# A minibinder at a tyrosine-bearing surface of a tRNA methyltransferase

A tyrosine on one of the target's helices is the landmark of this site, with a second tyrosine nearby and a strand and several loops alongside. The target is the tRNA (cytidine(34)-2'-O)-methyltransferase of Burkholderia pseudomallei, and the binder is a helical miniprotein of 92 residues. None of these binders has been made or assayed, so all structures and binding effects are predictions.

Target sequence: MFNVVLVEPEIPPNTGNVIRLCANTGARLHLIEPLGFPLDDAKMRRAGLDYHEYAQMRVHRDWDAFVAAEAPDPARMFAFTTRGSGRFHDRAFEPGDWFVFGAETRGLAPALVDRFAPEQRVRLPMRPGNRSLNLSNTVAVVVFEAWRQAGFEGGA

Starting binder sequence: RRRPTPLDREFFSVMSQLSVLRRQAGGDQAAPSRVQNEILNAFRDADRAAVRRIAERASRNPRMRPMADLARRTFERFLEARAEDARERARQ

Modelled complex:
């Protein structure tokens, strides 16, 4: 099982898609406030999410509260940023790993990225001149690659 | 798409009501947002002791008292819906 962390997500449909993705893949989901939308946002709720999809989600006041509550292993946390030196598919992922993603318009704050060792800062490869994927697409690609490395264990 | 179950309705009703009460607290939203999130986490964990602690603390502040009252009023009904949902899923 993998862990997805969205830091200060801004766009309700993106978070709704990630909630469903995590429910469908068995990943746990963590949101770090402030959020750019209320949790009861109609656009998130119109995605048709049920209680069990939400039950895999936790909301944390800030990064330090998240760390205190979840005690993630720093050696198994990966920050996904376009400035990461490593390509994500070149990393060996293990069950229980933490994948950290930034806000749609701002990415991860530099001060937060600085808390990760350089080898824990990873990126998705892109064609030259292209900047970024939609947040939910990025999360899906990372989770499915990590799950592929685990042989899609628990999947049909 | 699946039809909403009683558990879905109960949880999302509490979530919506908490959001209204959080906004009605007015002013800086940091503390009301924290209380909202603590309540939702405690409901998801079915943690009666946490709900009691959160509600007691929040009740000391008039701005947060409505959320504490909501949590106390709805928690047992939510647990009942959760238990029934688990029984339904086990029969599947």

The landmark is target Tyr51, which lies against binder Leu7, Phe11 and Phe78 in the starting model. Binder helix 1 runs past it toward target Asp40, helix 2 follows the target strand from Met57 to Val59, and helix 4 reaches target His52.

## Helix 2 along the target strand

The first mutant changes binder Arg44 to Leu. The arginine rests on target Ala55 and hydrogen-bonds to the backbone of target Met57, close to the positive charge of target Arg58. Computed binding goes up sharply, and this becomes the best design so far. Leu44 lies against target Tyr51 and Arg58 and makes a backbone hydrogen bond with the latter. The gain probably comes from removing charge repulsion while adding nonpolar contact with the tyrosine.

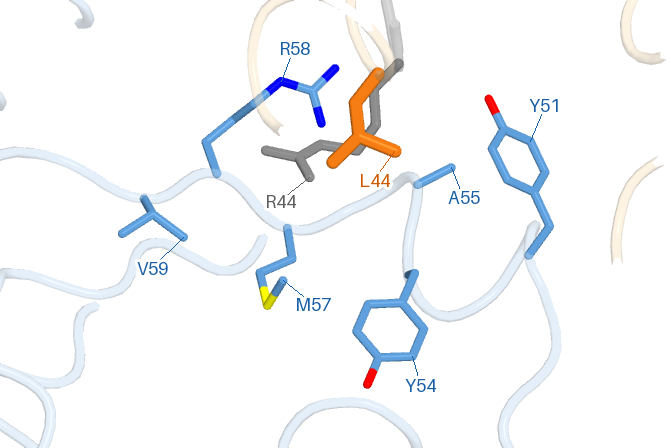
Binder Arg44 to Leu, with the old side chain in gray, the new one in orange, and target residues including Tyr51, Met57 and Arg58 in blue. Each close-up shows one of several predicted models, with close polar atoms joined by dashes; the text goes by what most predictions agree on, which may be fewer bonds.

Binder Ser33, which only grazes target Glu33, is changed to Ala. The mutation is predicted to be tolerated, with no clear gain, and is not carried forward. Alanine makes the same marginal contact, which suggests that the serine hydroxyl contributes little.

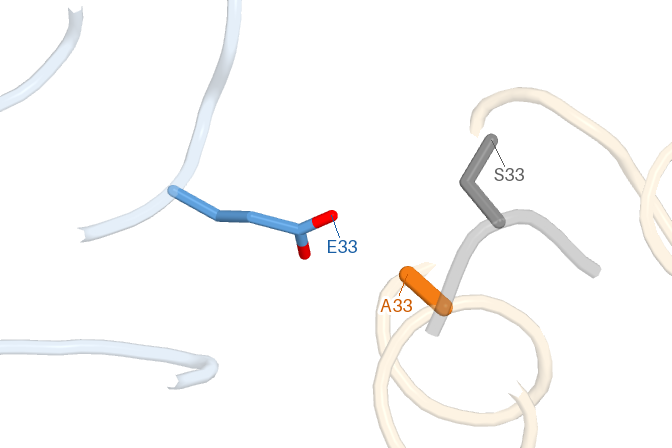
Binder Ser33 to Ala, beside target Glu33.

## Around target Tyr51 and Pro38

On helix 4, binder Phe78 to Glu replaces a ring that leans on target Tyr51. The mutant is far inferior by the score, so Phe78 stays. Glu78 makes no lasting contact with the target, and binder Leu44 loses its backbone hydrogen bond with target Arg58. A carboxylate is probably a poor substitute for the nonpolar surface that the ring offers the tyrosine.

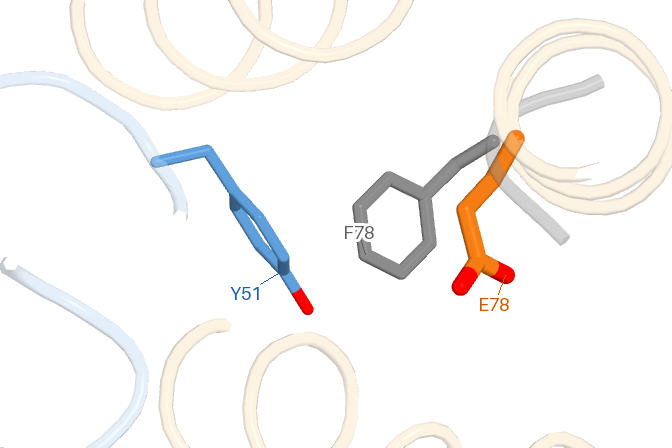
Binder Phe78 to Glu, with target Tyr51.

The next mutant combines binder Ser33 to Arg with Glu76 to Asp. The serine brushes target Glu33, while the glutamate on helix 4 has no persistent target contact. The pair is predicted to be advantageous, and both mutations join Leu44 in the best design so far. Arg33 reaches target Pro38, Asp76 stays out of the interface, and binder Arg82 gains a hydrogen bond to target Tyr51. The longer reach at position 33 is a plausible cause, but this mutant cannot separate the two mutations.

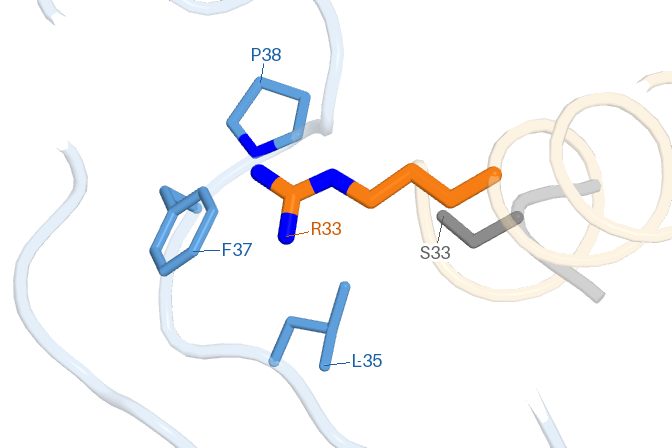
Binder Ser33 to Arg, near target Leu35, Phe37 and Pro38.

## Polar positions on helix 1

Binder Asp8 to Phe replaces a residue that hydrogen-bonds to the backbone of target Tyr51 but sits near the like charge of target Asp50. Computed binding goes down steeply, and Asp8 is retained. The mutant cannot be placed reliably on the target, so there are no new contacts to interpret. One possibility is that a bulky ring does not fit so near the target backbone.

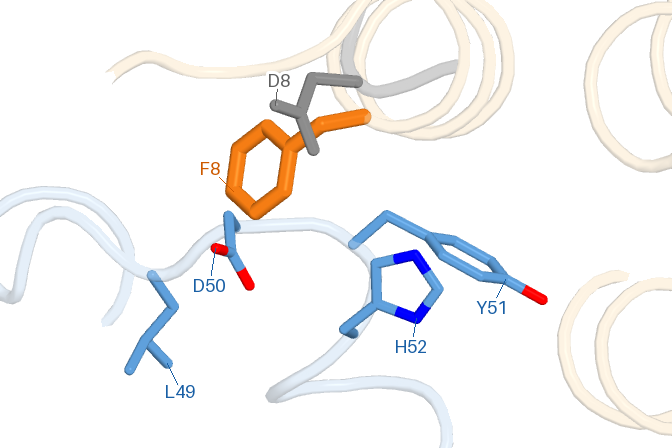
Binder Asp8 to Phe, overlaid on the earlier design's pose, with target Leu49, Asp50, Tyr51 and His52.

Farther along the helix, binder Gln24 has no stable contact with the target and is changed to Arg. Computed binding is essentially unchanged, and the mutation is not kept. The arginine also finds no partner, probably because this position lies outside the interface.

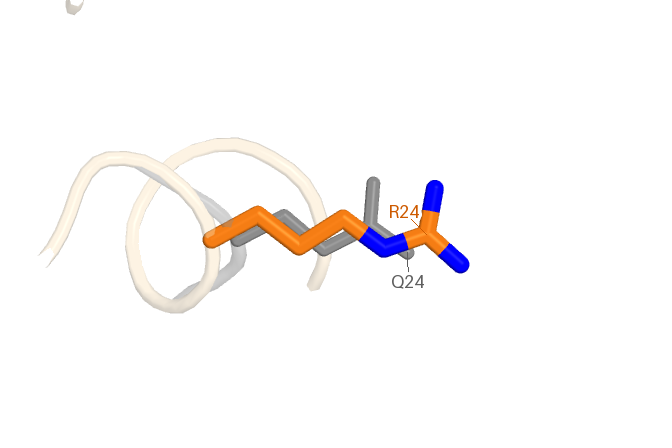
Binder Gln24 to Arg, with no target residue near enough to draw.

## Helix 2 between the strand and the loop

Binder Arg33 to Met and Leu44 to Asn are made together. The arginine touches target Pro38, and the leucine contacts target Tyr51 and Arg58. This mutant is inferior by the score, and neither mutation is adopted. Met33 still touches target Pro38, while Asn44 hydrogen-bonds to target Tyr51 and the backbone of target Tyr54 and Met57. These bonds may not repay the cost of stripping water from an amide and losing the leucine's contacts, although either mutation could be responsible.

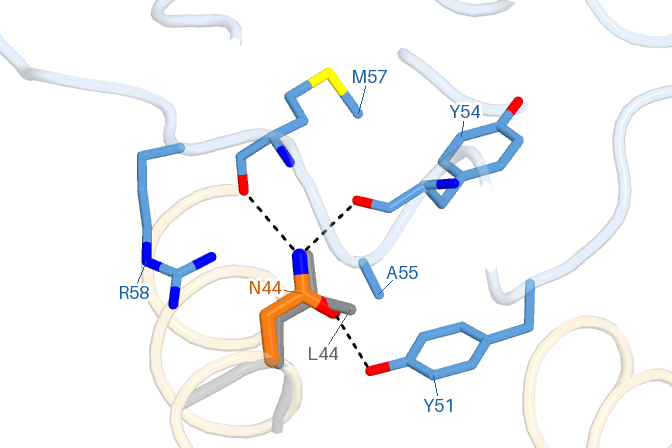
Binder Leu44 to Asn, among target Tyr51, Tyr54, Ala55, Met57 and Arg58.

Binder Leu44 to Asp, made alone, again replaces the side chain lying against target Tyr51 and Arg58. It is predicted to be severely damaging, and Leu44 stays. No dependable bound structure emerges, so contacts cannot explain the result. Since both arginine and aspartate fare much worse than leucine, the position appears to prefer a nonpolar group to either charge, even with target Arg58 nearby.

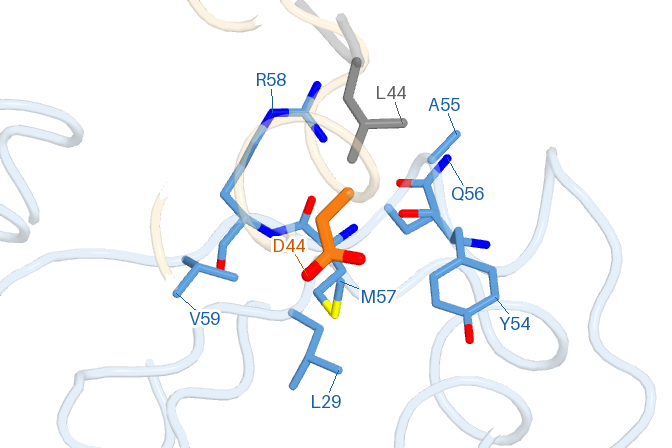
Binder Leu44 to Asp, superimposed on the earlier design's pose, with target residues including Tyr54, Ala55, Met57 and Arg58.

The neighboring binder Asp45 forms a salt bridge with target Arg58 and is changed to Arg. Computed binding goes down, so the aspartate remains. Arg45 still touches target Arg58, but the two now carry the same charge, and binder Leu44 loses its backbone hydrogen bond. Replacing attraction with repulsion is the likely cost.

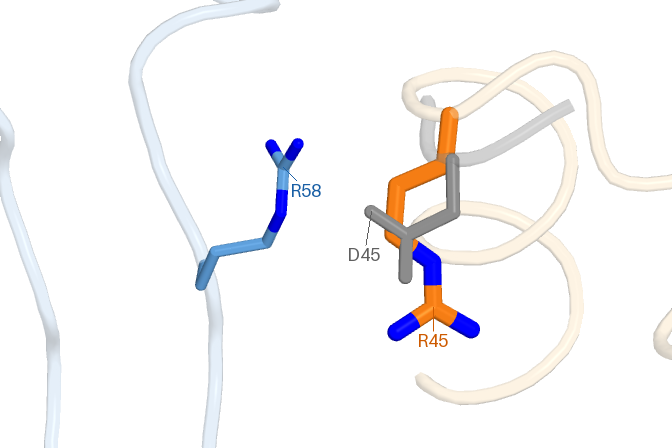
Binder Asp45 to Arg, beside target Arg58.

Binder Arg33 to Phe changes only the residue resting on target Pro38. The mutant is inferior by the score and is set aside. Phe33 also rests on the proline, so that contact alone does not explain the preference for arginine. Its flexibility or its positive charge may suit a target loop that carries Glu33 and Asp40.

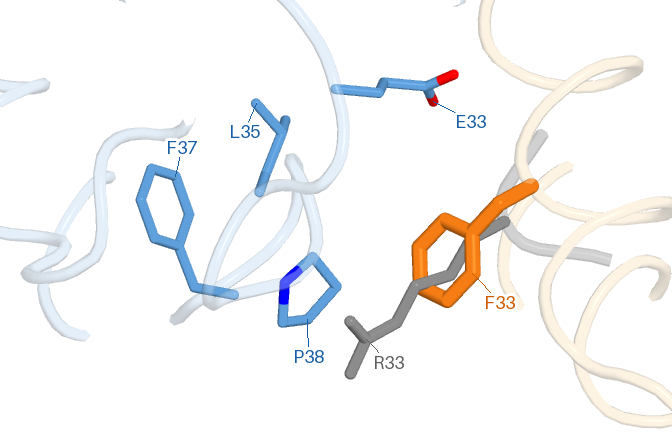
Binder Arg33 to Phe, with target Glu33, Leu35, Phe37 and Pro38.

Binder Asn41 to Tyr replaces an amide that touches target Arg58 and Val59 and hydrogen-bonds to the Val59 backbone. The mutation is predicted to be damaging, and Asn41 is kept. Tyr41 contacts target Leu39 and Val59 and hydrogen-bonds to target Glu33, but the backbone bond is gone, and binder Asn37 loses its own bond to that glutamate. The larger side chain seems to disrupt a polar arrangement that the asparagines fit well.

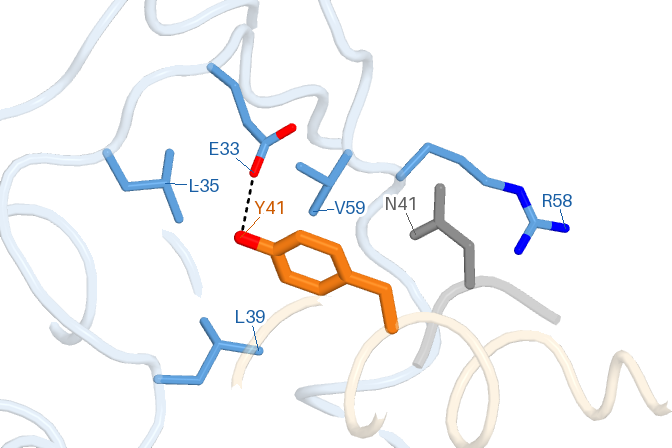
Binder Asn41 to Tyr, with target residues including Glu33, Leu39, Arg58 and Val59.

## Helix 1 against the target tyrosines

Binder Phe11 to Tyr adds a hydroxyl to a ring nestled against target Tyr51 and Tyr54. Computed binding goes down by a large margin, and Phe11 stays. Tyr11 touches both tyrosines, but binder Phe12 loses contact with target Leu49, as does binder Arg33 with target Pro38. The local contacts do not explain so large a drop. The hydroxyl may be hard to accommodate in this snug spot, shifting the binder.

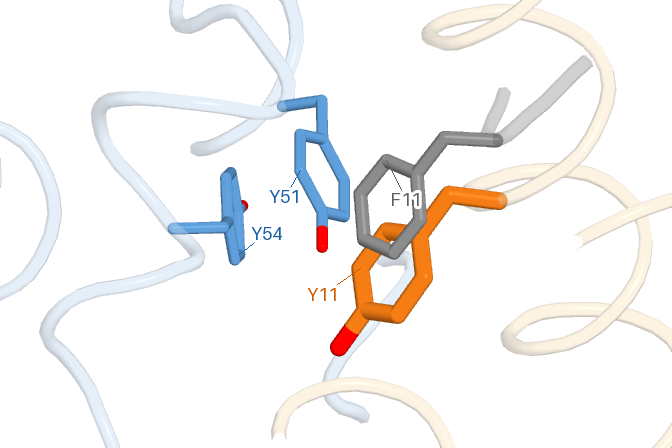
Binder Phe11 to Tyr, against target Tyr51 and Tyr54.

Binder Phe12 to Pro replaces a ring that contacts target Leu49, Asp50, Tyr51 and Tyr54. The mutant is superior by the score and becomes the best design so far. Pro12 touches only target Leu49, while binder Phe11 gains contact with target Leu49 and Asp50, and binder Met15 also reaches that leucine. Binder Asp8 no longer sits near the like charge of target Asp50 and gives up its hydrogen bond to target Tyr51. The salt bridge from binder Arg2 to target Asp50 is lost too.

Proline usually destabilizes a helix, but here it may let helix 1 settle differently, with better packing by its neighbors and less repulsion. The result also suggests that the lost hydrogen bond alone does not account for the outcome of binder Asp8 to Phe.

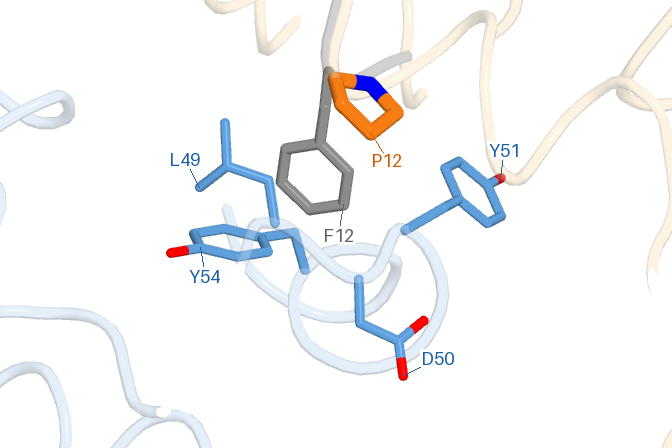
Binder Phe12 to Pro, with target Leu49, Asp50, Tyr51 and Tyr54.

## The rim near target Tyr51 and His52

Binder Arg82, which now lies against target Tyr51, is changed to Met. The mutation is predicted to be tolerated but brings no clear benefit, so Arg82 remains. Met82 only skims the tyrosine, suggesting that close contact from this position matters little.

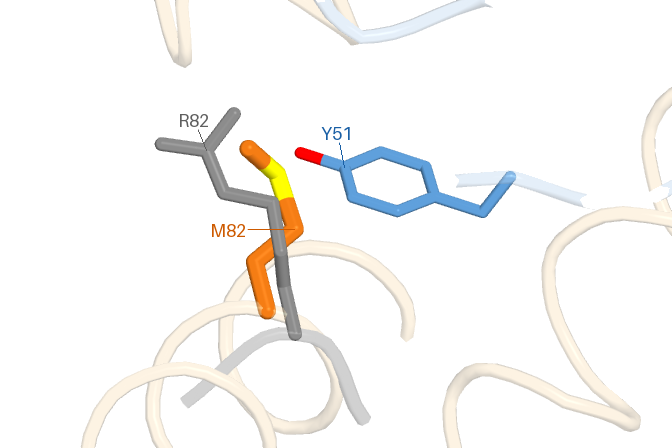
Binder Arg82 to Met, near target Tyr51.

Binder Arg2 to Gln alters a loop residue that now makes only glancing contact with target His52. The mutant is about level by the score and is not carried forward. Gln2 has no sustained target contact, and there was probably little to lose here.

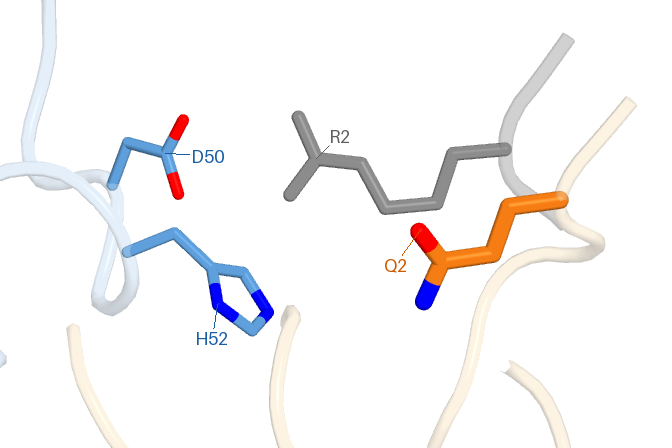
Binder Arg2 to Gln, with target Asp50 and His52.

## The whole interface

The best design overall carries Phe12 to Pro, Ser33 to Arg, Arg44 to Leu and Glu76 to Asp. It is far superior to the starting design by the score, and its interface is predicted with confidence.

Final binder sequence: RRRPTPLDREFPSVMSQLSVLRRQAGGDQAAPRRVQNEILNAFLDADRAAVRRIAERASRNPRMRPMADLARRTFDRFLEARAEDARERARQ

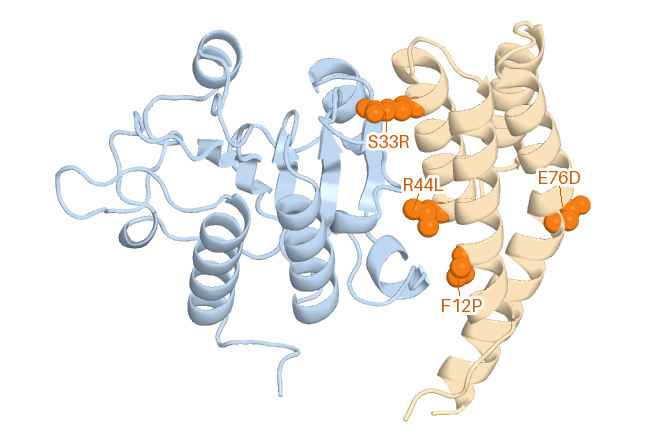
The final complex, with the target in pale blue, the binder in pale orange, and side chains that differ from the start as orange spheres.

## What this target wants from a binder

The predictions favor nonpolar side chains around target Tyr51 and Tyr54, supplied by binder Phe11, Leu44 and Phe78. The substitutions to avoid most are a charge at position 44, an acid at 78, an added hydroxyl at 11 and a bulky ring at nearby position 8. At binder position 12 the models prefer proline to phenylalanine, apparently because of how its neighbors settle against target Leu49.

Along the target strand, the predictions favor a compact amide at binder position 41 to bond with the backbone of target Val59, and an acid at position 45 to pair with target Arg58. Tyrosine at the former and a positive charge at the latter both lower computed binding. Beside target Pro38, arginine is the preferred residue among those tried at binder position 33, and phenylalanine does not replace it. Binder positions 2, 24 and 82 appear permissive, though each is sampled only once, and Asp76 has no demonstrated contribution of its own.